Side-chain swaps in a minibinder for the antitoxin HicB

Target, bacterial antitoxin HicB: MNIAYSYTVEPQPEGGYLVQFVDLEEAFTEGETLEQAAFLAAEVLTGVLALRLERGEDVPPPSPAEGRPVAVPDAPVQAALLVRFAQQGKPLSELARAMGTSWPAAQRLTRPGNPTLKQLERAAAALGKRLVLALE

Starting binder, a helical design of 68 residues: DSEIERILARMREALEKEDFKTVVREARKASKQPERLLDFLREQIEKFPGKAQTVAQLQYRVTERALQ

Structure prediction before any mutation:
């Protein structure tokens, strides 16, 4: 799964560009230029996703971009979302048991953090997945 | 500075009315004085619940990272 969320960009009458994420109603920002708007889009995306994860709120998977620009959140958020989406609504106790770890340790993997690569790999295996890393 | 305080007053009013696009637009204007904006946003985060708090937190994060 690719953790990339699409957004619309609209020029504003008073100048600047309004960014609105398609999947995340509170994820919007403005930039003075298209370049700044794209930068700020990635920043606000990370912020919104991090807050939803920290609050235990639902995070929808990305809808198809359909030609719109996309942004990618910071790596701690990407890691948390990969685990969260692979869970597919199964309880954390099941993940903890499959990993041979505590419930709080499993919960930390579903929130933004800095897990070791081995911890993330073990979580993927426990969820029936393979961890694949890429630099794009 | 009376200009920054007028901007912040408009932001507070917009947060109360859940006019979040105005909050973002005014925050961009206020970002020229980022220290004052960060102090203001910290106060709003403590004051508002729900979506208004989320918007204030996001503006704080964006402003803070711009200083880096």
């Amino acid at each position: 799964m690719n953790i990339a969320y699409s957004y619309t960009v609209e020029p504003q009458p008073e100048g600047g560009y309004l960014v609105q994420f398609v999947d995340l109603e509170e994820a919007f920002t403005e930039g003075e230029t298209l370049e700044q708007a794209a930068f700020l889009a990635a920043e606000v995306l990370t912020g919104v996703l991090a807050l939803r994860l920290e609050r235990g709120e639902d995070v929808p998977p990305p809808s198809p971009a359909e030609g719109r620009p996309v942004a990618v959140p910071d790596a701690p958020v990407q890691a948390a979302l990969l685990v969260r989406f692979a869970q597919q609504g199964k309880p954390l106790s099941e993940l903890a048991r499959a990993m041979g770890t505590s419930w709080p340790a499993a919960q930390r993997l579903t929130r933004p953090g800095n897990p070791t690569l081995k911890q993330l790999e073990r979580a993927a295996a426990a969820l029936g997945k393979r961890l694949v890393l890429a630099l794009e | 500075d009376s200009e920054i305080e007028r901007i912040l007053a408009r932001m507070r009013e917009a947060l109360e009315k859940e006019d979040f696009k105005t909050v973002v637009r005014e925050a961009r204007k206020a970002s020229k004085q980022p220290e004052r904006l960060l102090d203001f946003l910290r106060e709003q985060i403590e004051k508002f619940p729900g979506k208004a708090q989320t918007v204030a937190q996001l503006q704080y994060r964006v402003t803070e990272r711009a200083l880096q």

The site on HicB combines strands carrying Leu18, Phe28, Thr29 and Glu30, loops rich in glutamate, and a helical face running from Leu40 to Arg55. The binder meets it with helices 2 and 4. Binding was never measured, so every structure and outcome here is computed. Each round makes swaps in the parent sequence, meaning the best binder so far.

1. What does R61P do in binder helix 4? It is predicted to impair binding. Arg61 only grazes the target's Gly47 and Ala50, yet the proline variant cannot be placed reliably. Proline lacks the backbone amide hydrogen that a helix uses, so a disturbed helix is the likely cause.

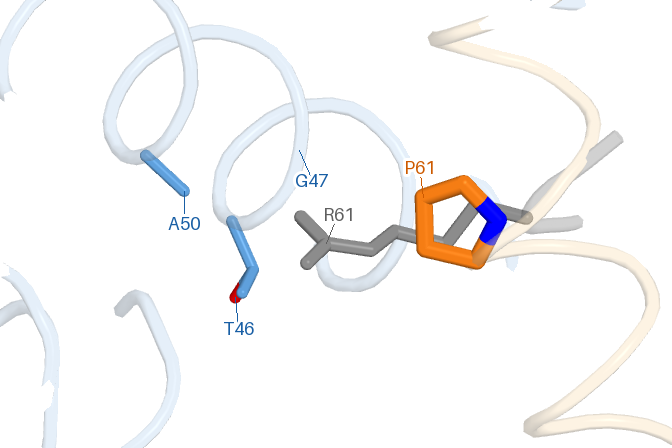
R61P beside target Gly47 and Ala50, with the old side chain gray, the new one orange and target residues blue. The close-ups each come from a single predicted structure, whose polar contacts are dashed; the discussion ignores those that don't recur across predictions.

2. How does R61Y fare at the same position? Predicted binding is reduced. The light contact with target Gly47 and Ala50 gives way to an uncertain binding arrangement. Tyrosine fits a helix far more readily than proline, and the contacts do not explain this loss.

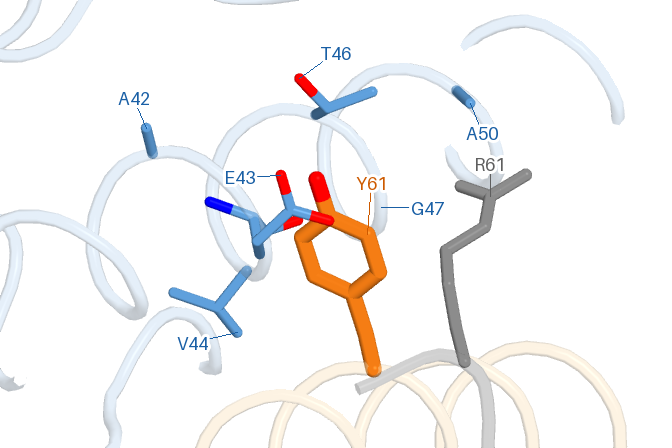
R61Y overlaid on the parent's pose, near target Glu43, Gly47 and Ala50.

3. What follows from R25L in helix 2 with Q57A and R65E in helix 4? The set is predicted to be harmful. In the parent, Arg25 and Arg65 form salt bridges with target Glu14 and Glu43, while Gln57 rests on target Leu51 and hydrogen-bonds to Arg55. The variant has no dependable pose. Its new side chains cannot keep those polar links, and Glu65 may repel target Glu43, but no swap can be singled out.

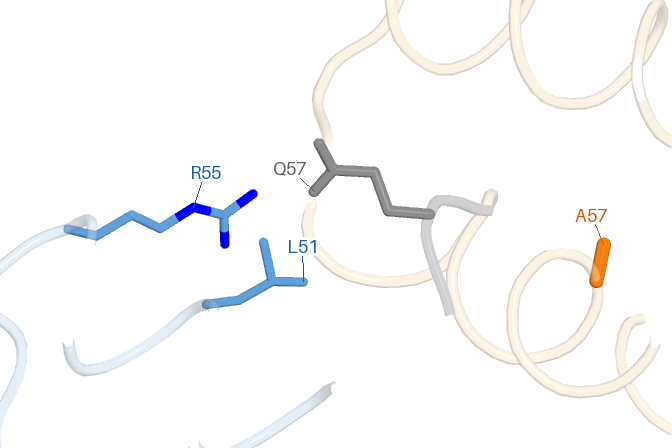
Q57A overlaid on the parent's pose, with target Leu51 and Arg55.

4. Suppose K21S in helix 2 joins K51R and Q53D in helix 4: what happens? Together they are predicted to impair binding. Beforehand, Lys21 lies against target Leu18, Lys51 pairs with target Glu25, and Gln53 brushes target Arg55. Afterward the binder's placement is too uncertain to show which change matters.

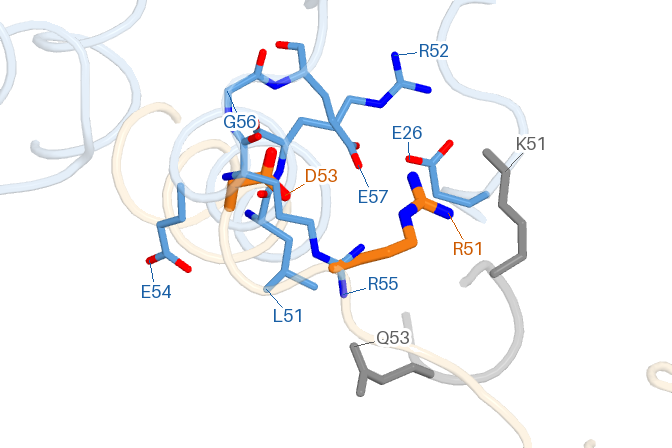
K51R and Q53D overlaid on the parent's pose, near target Glu26, Arg52 and Arg55.

5. What does Q53D do alone? Predicted binding is essentially unchanged, and the parent sequence stays. Asp53 turns a glancing contact with target Arg55 into a salt bridge, and binder Thr54 settles against target Glu26. However, binder Gln57 loses its hydrogen bond to that same arginine, so the gains and the loss may cancel.

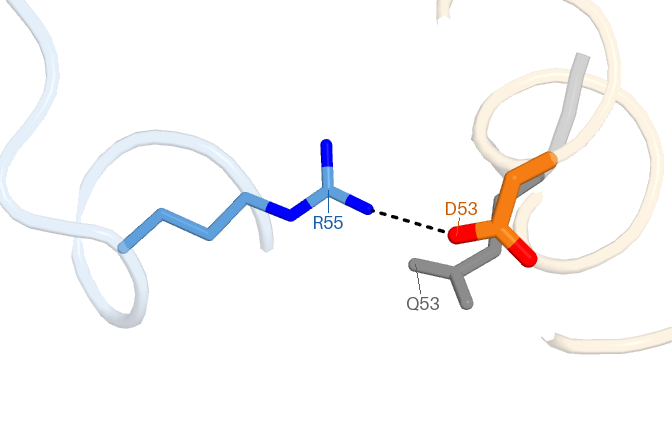
Q53D beside target Arg55.

6. How do R28H in helix 2 and Q53I in helix 4 fare together? Predicted binding is reduced. The parent's Arg28 forms a salt bridge with target Glu30, whereas Gln53 hardly reaches target Arg55. No trustworthy pose emerges for the variant. Histidine, shorter and mostly neutral, is plausibly a poor partner for glutamate, though isoleucine may contribute too.

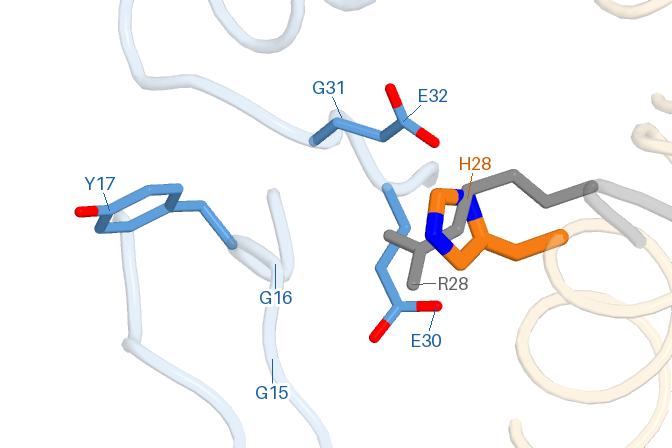
R28H near target Gly15, Glu30 and Glu32.

7. What comes of R12E in helix 1 with Q57F and L58V in helix 4? The trio is predicted to be harmless, but brings no clear gain and is not kept. Position 12 makes no lasting target contact either way. Phe57 still lies on target Leu51 but gives up the hydrogen bond to Arg55. Val58 meets target Val44 and Val48, where leucine met Gly47, Val48 and Leu51, and binder Thr54 gains packing against target Glu26 and Leu51.

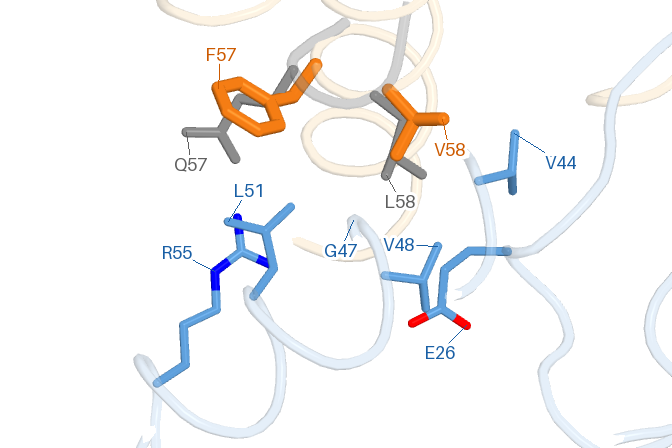
L58V and Q57F with target Val44, Val48, Leu51 and Arg55.

8. What if R28H is paired with V55L in helix 4? This pair is predicted to be harmful. It replaces the arginine that bridges to target Glu30 and enlarges a valine that skims target Phe28, leaving the binding mode unresolved. Sharing R28H with round 6 makes that swap a suspect, although it is never tested alone.

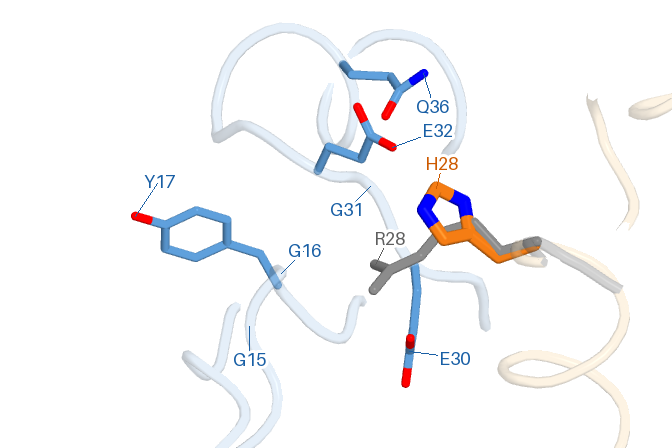
R28H overlaid on the parent's pose, near target Gly15, Glu30 and Glu32.

9. What is the effect of L58V by itself? It is predicted to improve binding, and the variant becomes the parent sequence. Leucine spans target Gly47, Val48 and Leu51, while valine rests on Val48. Binder Thr54 gains contact with target Glu26, and binder Arg28 hydrogen-bonds to target Gln36. A smaller side chain may let the binder seat better against the target helix, a benefit that the accompanying swaps in round 7 presumably offset.

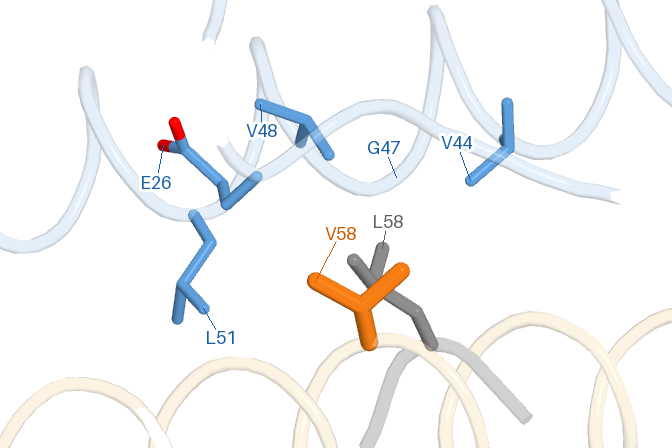
L58V with target Gly47, Val48 and Leu51.

10. How does the binder respond to V24G in helix 2? Predicted binding is reduced. Val24 sits against the target's strand residues Phe28 and Thr29, but glycine scarcely reaches Phe28, and the salt bridge from binder Arg25 to target Glu14 disappears. Lost packing and a more flexible helix are both reasonable explanations.

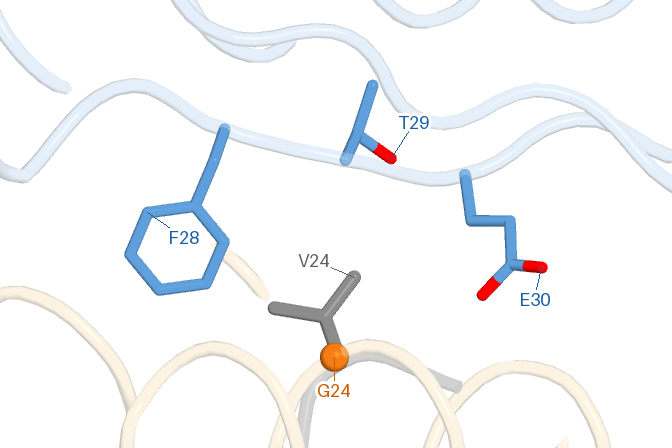
V24G beside target Phe28, Thr29 and Glu30.

11. What about T22A in helix 2 with V62F in helix 4? The combination is predicted to impair binding. Position 22 has no stable target contact before or after. Phe62 presses against target Leu40, Glu43 and Val44, where valine only brushed the last two. Yet despite some gains elsewhere, binder Val24 leaves target Thr29, and binder Arg25 loses its salt bridges to target Glu14 and Glu30. The bulky ring may gain local packing at the expense of helix 2.

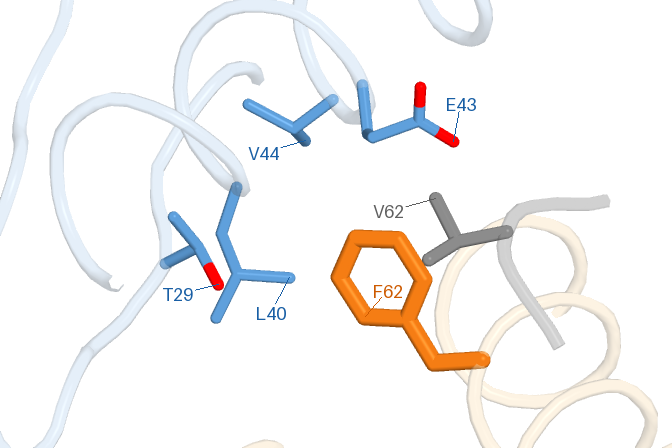
V62F with target Leu40, Glu43 and Val44.

12. Where does V62H lead? It is predicted to be harmful. Histidine trades valine's faint contact with target Glu43 and Val44 for a faint one with Leu40, and the binder shifts. New hydrogen bonds reach target Arg55, but binder Arg25 loses its salt bridges and binder Lys51 approaches the similarly charged target Arg52. A polar ring seems ill suited to this largely nonpolar patch.

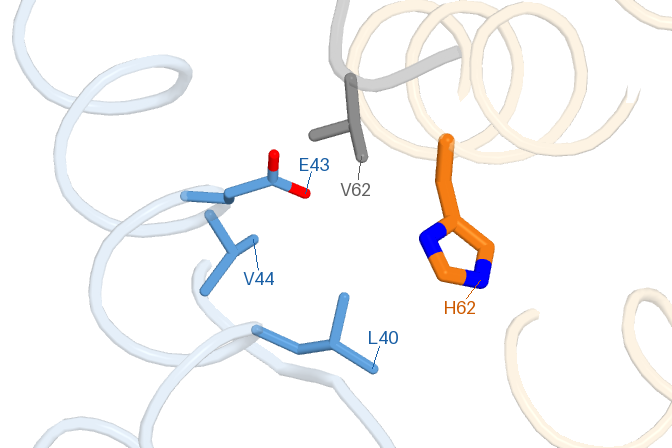
V62H with target Leu40, Glu43 and Val44.

13. What results from K47R in helix 3 with R61N and V62M in helix 4? Predicted binding is greatly improved, and all three enter the parent sequence. Position 47 makes no steady target contact, and Asn61 gives up the salt bridge that Arg61 has with target Glu54 in the current parent. Met62 nestles against target Leu40 and Val44, where valine had little contact. In helix 2, binder Phe20 and Lys21 gain packing on target Glu26 and Phe28, and Arg28 moves its hydrogen bond from target Gln36 to the backbone of Gly15. Flexible, nonpolar methionine may fit where the rings did not, but its share of the gain is not isolated.

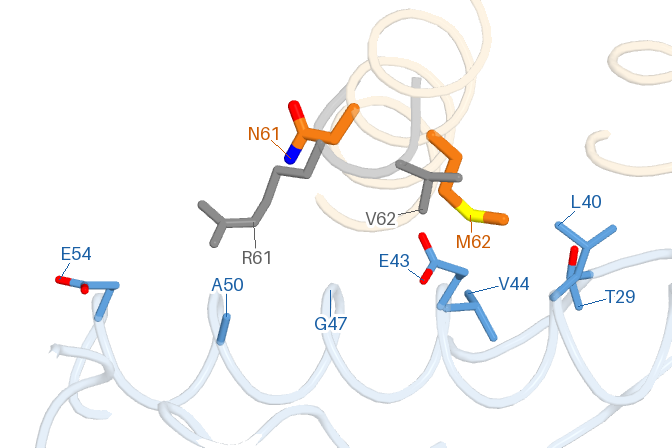
V62M and R61N with target Leu40, Val44 and Glu54.

14. How do K21R in helix 2 and K51A in helix 4 play out? They are predicted to impair binding severely. Arg21 keeps lysine's contact with target Leu18 but not with Phe28. Ala51 escapes the like charge of target Arg52 but no longer lies along the acidic loop at Glu25 and Glu26. Binder Val55 and Val58 also lose contact with target Glu26 and Gly47, respectively. Either swap, or both, could be loosening the interface.

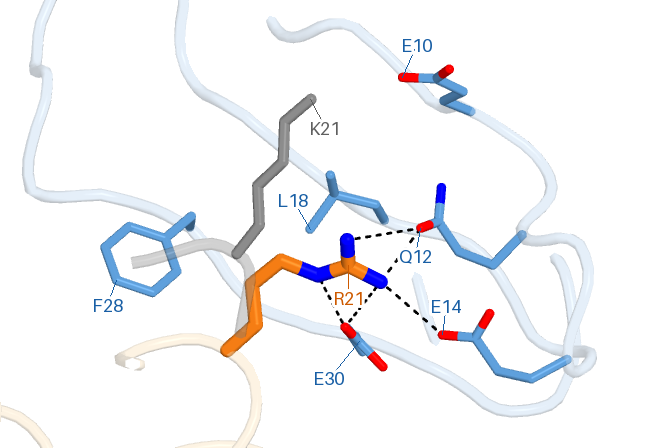
K21R near target Leu18 and Phe28.

15. What does Q53W bring to helix 4? Predicted binding is sharply reduced. In this parent Gln53 hydrogen-bonds to target Arg55, whereas tryptophan leans on Leu51 and Arg55 without that bond. The helix 2 contacts gained in round 13, with target Glu26, Phe28 and Gly15, are all lost, suggesting that the large ring disturbs how the whole binder sits.

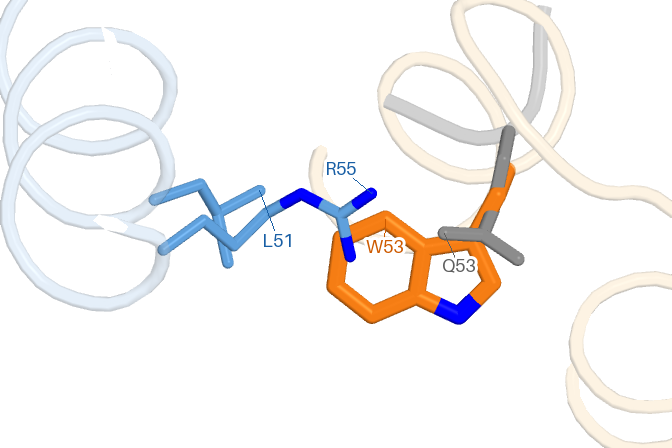
Q53W beside target Leu51 and Arg55.

16. What happens with F20Y in helix 2 and M62I in helix 4? The pair is predicted to be very harmful. Tyr20 retains target Phe28 but loses Glu26, and Ile62 retains target Leu40 but loses Val44. An added hydroxyl and a shorter, branched side chain look like mild changes, yet either may spoil a close fit.

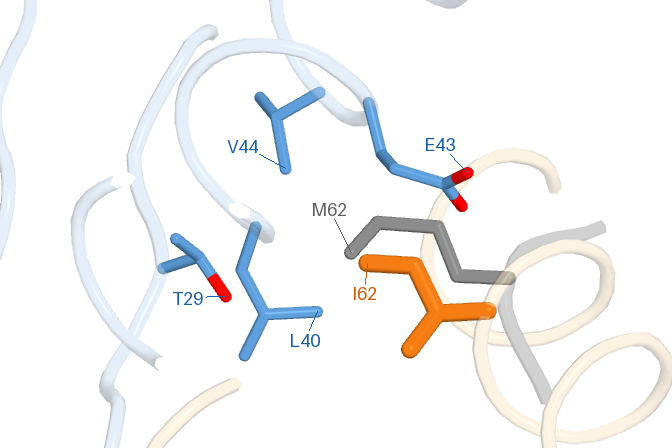
M62I with target Leu40 and Val44.

17. How does K21A in helix 2 fare with Q57L in helix 4? Predicted binding is improved, and both swaps are kept. Ala21 touches target Leu18 and Phe28 as lysine did, and Leu57 touches target Leu51 as glutamine did, so the contacts alone do not explain the gain. Both new residues favor helices and are nonpolar like their partners, which may help, though their effects cannot be separated.

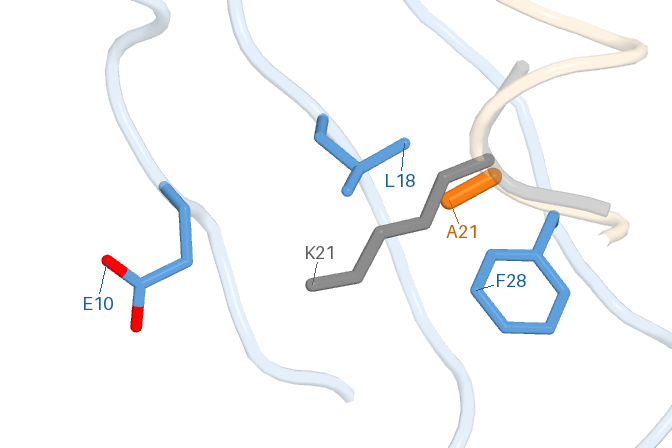
K21A beside target Leu18 and Phe28.

The best design of the series comes from round 17. It carries K21A, K47R, Q57L, L58V, R61N and V62M, has a confidently modelled interface, and is predicted to bind far better than the start.

Final binder: DSEIERILARMREALEKEDFATVVREARKASKQPERLLDFLREQIERFPGKAQTVALVQYNMTERALQ

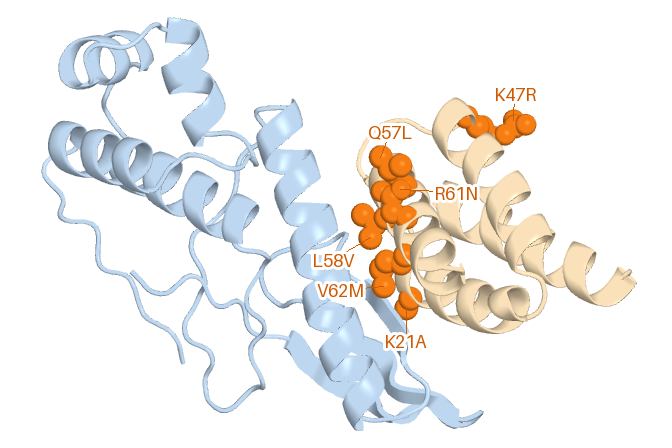
The whole final complex, with the target pale blue, the binder pale orange and side chains that differ from the start as orange spheres.

Against HicB's helical face, the predictions favor nonpolar side chains of moderate size on binder helix 4: Leu57 on target Leu51, Val58 on target Val44 and Gly47, and Met62 on target Leu40 and Val44. Of these swaps, only L58V shows its benefit alone. Against the strands, they favor the binder's Phe20, Ala21 and Val24 clustered around target Phe28.

Around this core, the favored design matches the target's charges. Binder Arg28 pairs with target Glu30 and Glu32, binder Lys51 with target Glu25, and binder Arg65 with target Glu43, while the binder's Gln53 and Thr54 hydrogen-bond to target Arg55.

In the binder, the predictions disfavor proline or tyrosine at 61, glycine at 24, tryptophan at 53 and histidine at 62. Combined swaps also argue, less directly, against phenylalanine or isoleucine at 62, tyrosine at 20, and removing the positive charges that face the target's glutamates. Extra contact at one position can come at a cost elsewhere, so each side chain is best judged by the modelled fit of both helices.